Biochemist: The target is a HAD family hydrolase from Lactobacillales, possibly just one domain. Where does the 78-residue minibinder sit?

Target: MNHFDMTEEFHHIFDPTIPNEPTAFDSKKTLDRAAFKIEEIVEFAYSVSDNNPTTFDQAIDSLHAAIDTAKAKILSKEHVVTDPLIDQVDALSDLLYFTYGSFSLLGVNPGPIMNIIHEANMGKLFPDGQPHYHPVTHKVLKPDNWEQDFAPEAKINQEIQRQRAEGKHSSSL

Starting binder: HLTKREQIERFLRNLAASVVQRNRDSGKTADEYVELIYQILEHFGSLDSEVGLVFDYFSEEEIRAILREQVEEERAKQ

Here is the predicted structure of the unmutated complex.
Amino acid sequence: MNHFDMTEEFHHIFDPTIPNEPTAFDSKKTLDRAAFKIEEIVEFAYSVSDNNPTTFDQAIDSLHAAIDTAKAKILSKEHVVTDPLIDQVDALSDLLYFTYGSFSLLGVNPGPIMNIIHEANMGKLFPDGQPHYHPVTHKVLKPDNWEQDFAPEAKINQEIQRQRAEGKHSSSL
Amino acid sequence: HLTKREQIERFLRNLAASVVQRNRDSGKTADEYVELIYQILEHFGSLDSEVGLVFDYFSEEEIRAILREQVEEERAKQ
């Protein structure tokens, strides 16, 4: 199963709002989905903080400067958005390419990692075969066994150790 | 129809405006803003060739003058 098929399997169960044809996000969905990605980028930056609040603040300052620079570039070109879907697909494609590029520069094969992540997400199905949601926040809830059976952190650590020992292109059996 | 030099000046002014607006409560002086923004240009100019074009079209003295003018304008808006 390729990585896109994994995300479609998840959405079919947990967010069945997939449109019948290519459809641009509206403003709210665009910014909400962007915020999810920003949180992961902030966690990525945290990895170089050496657990030091001052170092983390400096990393965050660098992200702010990147936003300011990107904003200024866009505004200076006077780009006209005629079909938001095209701009959204182009931006998402670049993000995806950069993300795989970062795995390459880390020397890590993301294939086995994405299997672990997909299993963790699909493990949010309760024993009744249905998703459950918090009645106020609408957050997807985790069943009682999720931490023991599906939480990905220890499995990711084990896979990274395997790749260190065997190389990133070796298969995990 | 903007020339390339005019487009790059617009970039400098938009960057200065964005940095000042984000840091409005910091208490920074105009000189501190100009130095901060110049450091941003040097850093991202080394990473992004479009940002780096600033140094091909403007001298350091010209860049700092443009940044200072825009910083003063933004600080006047409160």
């Amino acid at each position: 199963m390729n990585h896109f098929d994994m995300t479609e399997e998840f959405h079919h169960i947990f967010d069945p709002t997939i449109p019948n044809e290519p459809t641009a996000f509206d403003s709210k969905k665009t910014l909400d989905r962007a915020a999810f990605k920003i949180e992961e980028i902030v966690e990525f930056a945290y990895s170089v903080s050496d657990n030091n609040p001052t170092t983390f603040d400096q990393a965050i300052d660098s992200l702010h400067a990147a936003i300011d620079t990107a904003k200024a570039k866009i505004l200076s070109k006077e780009h006209v958005v005629t079909d938001p879907l095209i701009d959204q697909v182009d931006a998402l494609s670049d993000l995806l390419y950069f993300t795989y590029g970062s795995f390459s520069l880390l020397g890590v094969n993301p294939g086995p990692i994405m299997n672990i992540i997909h299993e963790a997400n699909m493990g949010k199905l309760f024993p009744d075969g249905q998703p459950h949601y918090h009645p106020v926040t609408h957050k997807v809830l985790k069943p009682d066994n999720w931490e023991q059976d599906f939480a990905p952190e220890a499995k990711i650590n084990q896979e990274i150790q395997r790749q260190r020992a065997e190389g990133k292109h070796s298969s995990s059996l | 129809h903007l020339t390339k030099r005019e487009q790059i000046e617009r970039f400098l002014r938009n960057l200065a405006a964005s940095v000042v607006q984000r840091n409005r409560d910091s208490g920074k002086t105009a000189d501190e803003y100009v130095e901060l923004i110049y450091q941003i240009l040097e850093h991202f100019g080394s990473l992004d060739s479009e940002v780096g074009l600033v140094f091909d079209y403007f001298s350091e003295e010209e860049i700092r003058a443009i940044l200072r003018e825009q910083v003063e304008e933004e600080r006047a808006k409160q």

Structural biologist: Along the target's helical stretch from Ser62 to Lys77, and beside loop residue Glu78. All structures and binding effects here are model predictions, so experiments might disagree.

Biochemist: In the binder's first helix, Gln7 grazes target Ser76, and Asn14 lies against Ala72 and Leu75. Could Q7R+N14L cost the binder some grip?

Structural biologist: No, the predicted grip tightens, making this the current lead. Arg7 still only grazes Ser76, while Leu14 adds it to the existing contacts. Leucine plausibly suits this largely nonpolar patch, though neither substitution is isolated.

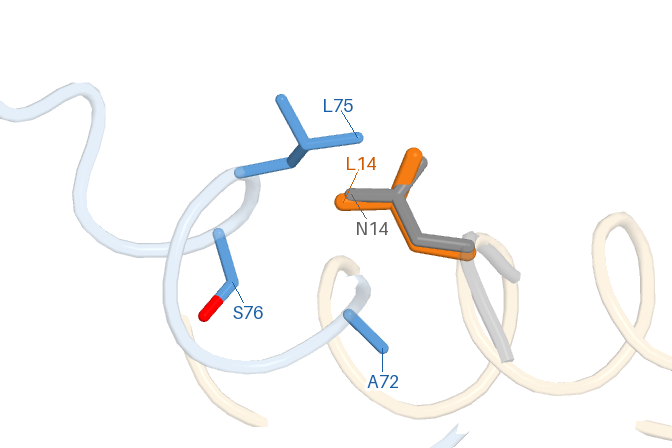
N14L beside Ala72, Leu75 and Ser76, with the old side chain gray, the new orange and target residues blue. Throughout, dashed lines are the polar contacts of just the one model drawn; a bond that most other predictions lack is treated as absent in the text.

Biochemist: Binder Phe11 rests on target Thr69, Ala72 and Lys73. Asp48 pairs with Lys73, and Glu50 with Lys73 and Lys77. How would you categorise F11M+D48S+E50D?

Structural biologist: Strongly affinity-reducing, by prediction. Met11 trades Thr69 for Ser76, although binder Val51 picks up Thr69. Asp50 keeps its salt bridges, but Ser48 cannot form one. Losing the ring and a charge may both matter.

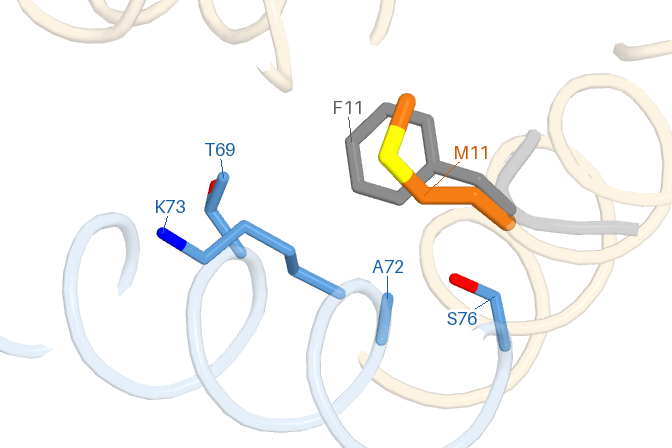
F11M with target Thr69, Ala72, Lys73 and Ser76.

Biochemist: Binder Arg10 and Arg22 form salt bridges with target Glu78 and Asp68, respectively. Phe44, in helix 2, covers Ala65, Ala66 and Thr69. Would R10H+R22Q+F44Y be an upgrade?

Structural biologist: No, a large predicted downgrade. Tyr44 adds a hydrogen bond to the target's Ser62 backbone, but both salt bridges vanish and Phe11 leaves Thr69. Those losses probably outweigh the gain.

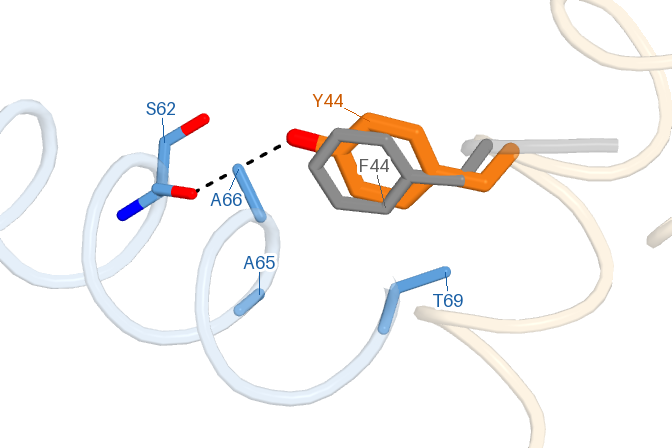
F44Y with target Ser62, Ala65, Ala66 and Thr69.

Biochemist: Binder Ser18 hydrogen-bonds to target Asp68, Gln21 brushes Lys71, and Arg22 also leans on His64. Would S18Y+Q21G+R22H bind more weakly or strongly than the current lead?

Structural biologist: Far more weakly, the predictions say. Tyr18 lies across Asp68, Lys71 and Ala72, His22 hydrogen-bonds to His64, and Gly21 makes no lasting contact. Asp68 loses its polar partners, a likely cost, and glycine may destabilise the helix.

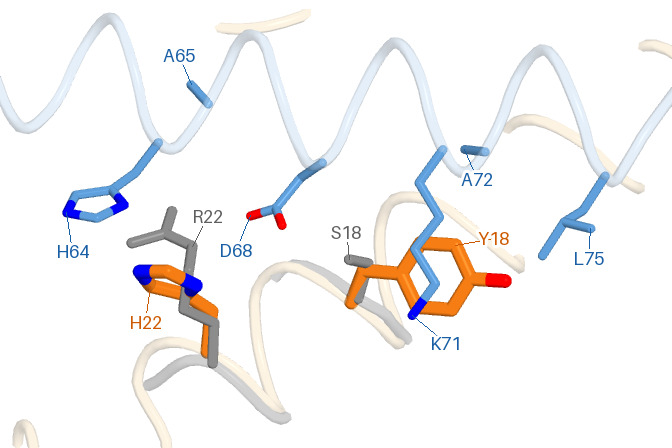
S18Y and R22H near target His64, Asp68, Lys71 and Ala72.

Biochemist: Binder Arg10 touches target Ser76 besides Glu78, while Leu12 and His43 make no stable contact. How does R10L+L12I+H43Y alter the interaction?

Structural biologist: The modelled interaction is enhanced, and this becomes the current lead. Leu10 keeps Ser76, Ile12 stays off the target, and Tyr43 skims Ser62. Arg7 now settles against Ser76 and hydrogen-bonds to its backbone, which may compensate for the lost Glu78 salt bridge.

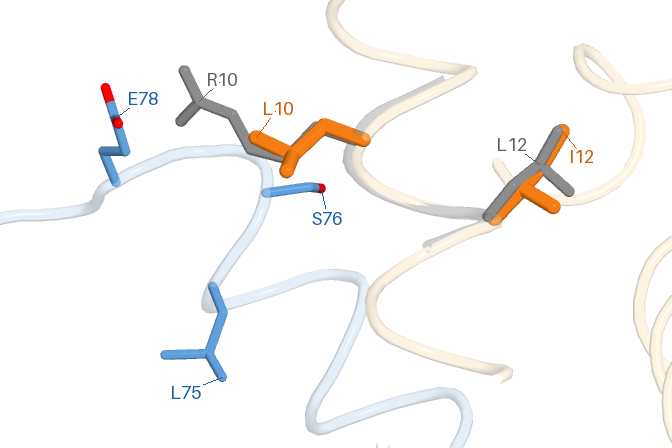
R10L and L12I, with target Leu75, Ser76 and Glu78.

Biochemist: Binder Leu10 now meets target Ser76, Ser18 bonds to Asp68, and Glu50 pairs with Lys73 and Lys77. Could L10G+S18K+E50D cost some grip?

Structural biologist: Yes, the predicted grip loosens sharply. No reliable binding arrangement emerges, so contacts cannot explain it. Glycine might weaken helix 1, and lysine might be too long for position 18.

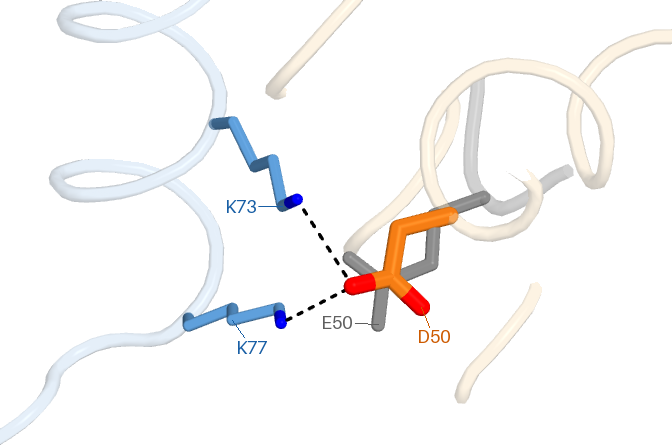
E50D with target Lys73 and Lys77.

Biochemist: Binder Ile40 and Phe44 cover the target's Ala65 region, and loop residue Asp48 pairs with Lys73. Which category fits I40V+F44D+D48N?

Structural biologist: Markedly affinity-reducing in the predictions. Val40 retains Ala65. Asp44 hydrogen-bonds to Thr69 but abandons Ala65 and Ala66, and neutral Asn48 hardly reaches Lys73. A carboxylate is probably poor cover for alanine methyl groups.

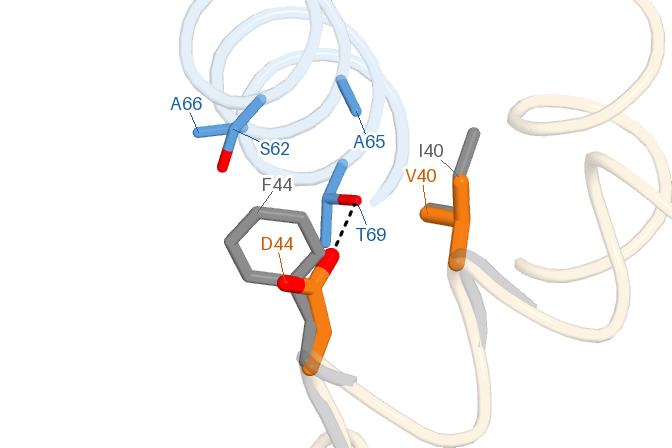
F44D and I40V near target Ser62, Ala65, Ala66 and Thr69.

Biochemist: The binder's own Lys4, Ser49 and Glu69, in helices 1, 3 and 4, make no lasting target contact. Suppose we swap in K4E+S49P+E69D. An upgrade?

Structural biologist: Yes, a predicted upgrade, and it becomes the current lead. The replacements also stay off the target, while Arg7's hydrogen bond moves from the backbone of Ser76 to its side chain. The contacts don't really explain the gain.

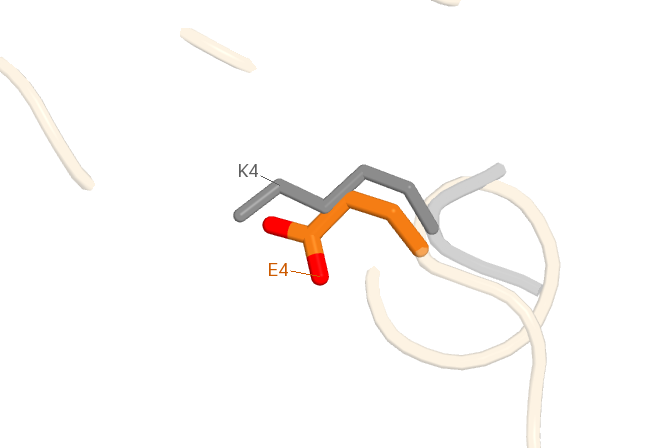
K4E, with no target residue close enough to draw.

Biochemist: Binder Phe11 spans target Thr69, Ala72 and Lys73, with Asp48 and Glu50 also engaging that lysine. Would F11H+D48Y+E50D bind more weakly or strongly?

Structural biologist: Much more weakly, as modelled. His11 misses Thr69, Tyr48 disengages, and binder Val51 loses a contact with Lys73, though Asp50 keeps its salt bridges. Stripping partners from around Lys73 is a plausible cause.

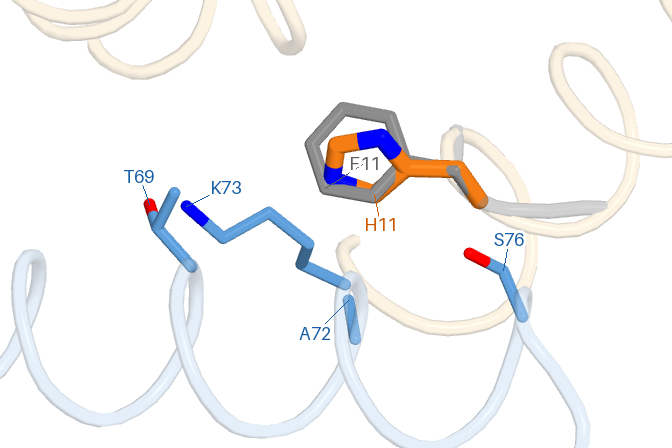
F11H with target Thr69, Ala72, Lys73 and Ser76.

Biochemist: Leu2, in the binder's opening loop, brushes target Glu78, and Arg7 hydrogen-bonds to Ser76. What does L2Y+R7F do to the interaction?

Structural biologist: The computed interaction is diminished. Tyr2 still only brushes Glu78, and Phe7 scarcely meets Ser76. Its ring cannot replace arginine's hydrogen bond, which may account for the decline.

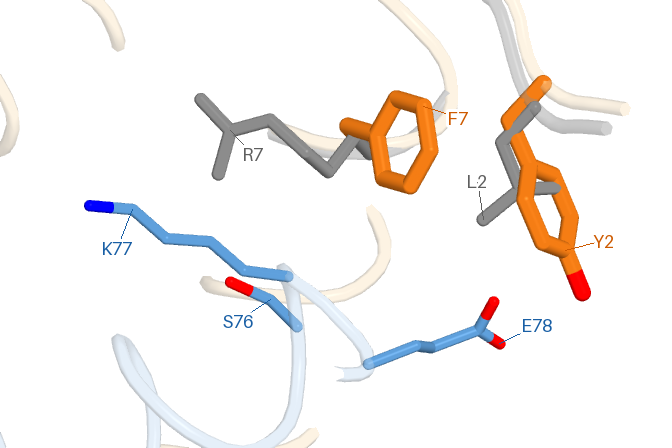
R7F and L2Y near target Ser76, Lys77 and Glu78.

Biochemist: Gly52 and Asp56, in binder helix 3, have no persistent target contacts. Could G52A+D56E cost any grip?

Structural biologist: No, the predicted grip stays about the same. Neither replacement engages the target, which fits, and the current lead stands.

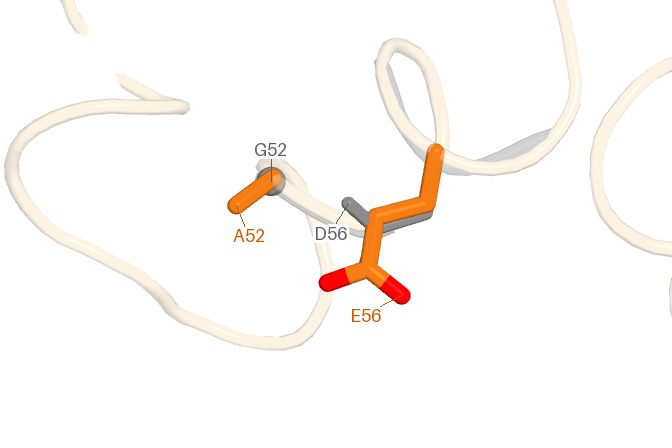
G52A and D56E, with no target residue close enough to draw.

Biochemist: Binder Ser18 bonds to target Asp68, while Asp48 and Glu50 serve the Lys73 and Lys77 patch. How would you classify S18D+D48S+E50Q?

Structural biologist: Predicted to be heavily affinity-reducing. Asp18 gains a salt bridge with Lys71 but sits close to the like-charged Asp68, which binder Val19 no longer touches. Ser48 and Gln50 lose their salt bridges, though Gln50 hydrogen-bonds to Lys77. Repulsion and lost charge pairing probably combine.

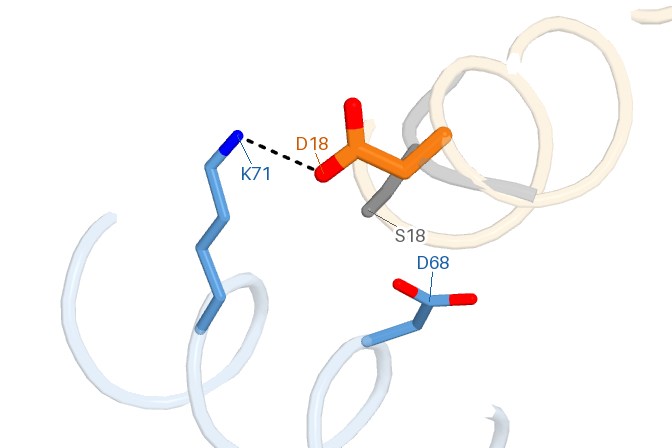
S18D with target Asp68 and Lys71.

Biochemist: Binder Arg7 bonds to target Ser76, Val19 rests on Asp68, and Ile40 on Ala65. Would R7A+V19K+I40S be an upgrade?

Structural biologist: No, a steep downgrade in the predictions. All these contacts become glancing. Alanine and serine seem too small to fill their places, and Lys19 forms no salt bridge with Asp68 despite its charge.

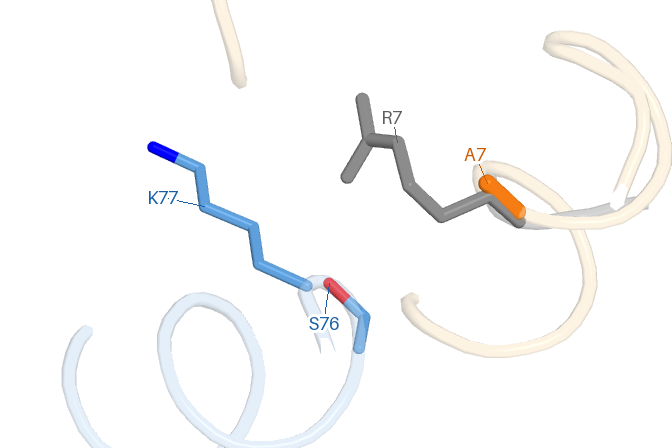
R7A with target Ser76 and Lys77.

Biochemist: Take binder Arg7 on target Ser76, Phe11 on Thr69, Ala72 and Lys73, and Glu50 on Lys73 and Lys77. Is R7L+F11Y+E50S weaker or stronger?

Structural biologist: Predicted to be far weaker. Leu7 loses the hydrogen bond, Tyr11 misses Thr69, and Val51 leaves Lys73. Ser50 hydrogen-bonds to Lys73, probably a poor substitute for salt bridges, but the losses cannot be separated.

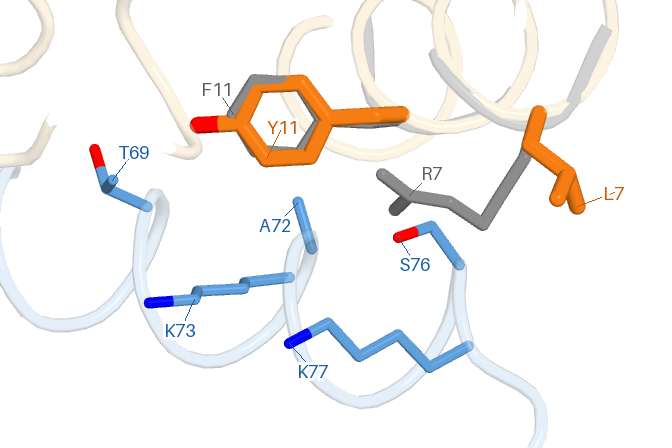
F11Y and R7L near target Thr69, Ala72, Lys73, Ser76 and Lys77.

Biochemist: Binder Leu14 covers target Ala72, Leu75 and Ser76, while Arg22 pairs with Asp68 and Asp48 with Lys73. How does L14M+R22Y+D48N change the interaction?

Structural biologist: The modelled interaction is greatly diminished. Met14 and Arg7 both lose Ser76, and Val51 leaves Lys73. Tyr22 hydrogen-bonds to His64, but neither it nor Asn48 keeps a salt bridge. The damage is probably shared.

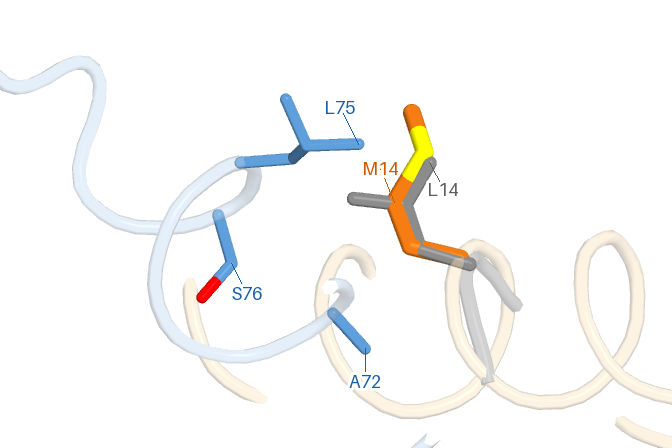
L14M with target Ala72, Leu75 and Ser76.

Biochemist: Which design is best overall?

Structural biologist: The one carrying K4E+Q7R+R10L+L12I+N14L+H43Y+S49P+E69D. It is predicted to bind far better than the starting binder, with a confidently modelled interface.

Final binder: HLTERERIELFIRLLAASVVQRNRDSGKTADEYVELIYQILEYFGSLDPEVGLVFDYFSEEEIRAILRDQVEEERAKQ

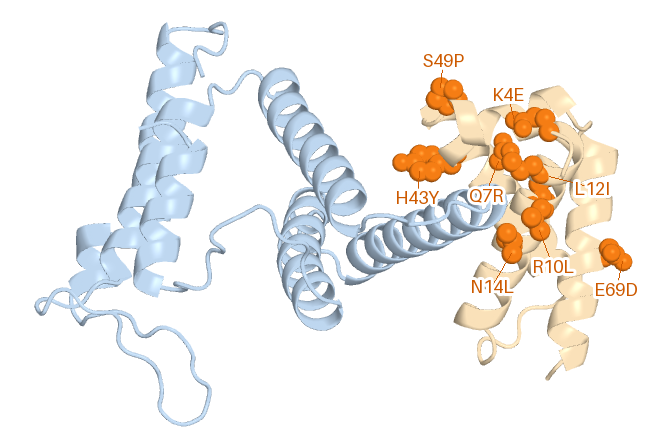
The final complex, target pale blue and binder pale orange, with side chains that differ from the start as orange spheres.

Biochemist: So what does this target want from a binder?

Structural biologist: The predictions favor hydrophobic cover along its helix: binder Ile40 and Phe44 over the Ala65 region, Phe11 over Thr69, Ala72 and Lys73, and Leu10 and Leu14 toward Ser76, where Arg7 supplies a hydrogen bond. Target Asp68 suits a small hydrogen-bond donor at binder position 18 and a positive charge at 22, with Leu15 and Val19 alongside. The target's Lys73 and Lys77 patch suits acidic residues at 48 and 50, supported by Val51. A salt bridge to Glu78 appears dispensable.

The predictions argue against placing an acid beside Asp68, removing the charges at 22, 48 or 50, or replacing the phenylalanines with more polar residues. Every variant shortening Glu50 to aspartate also fares poorly. These substitutions always come in groups, so each individual preference remains an inference.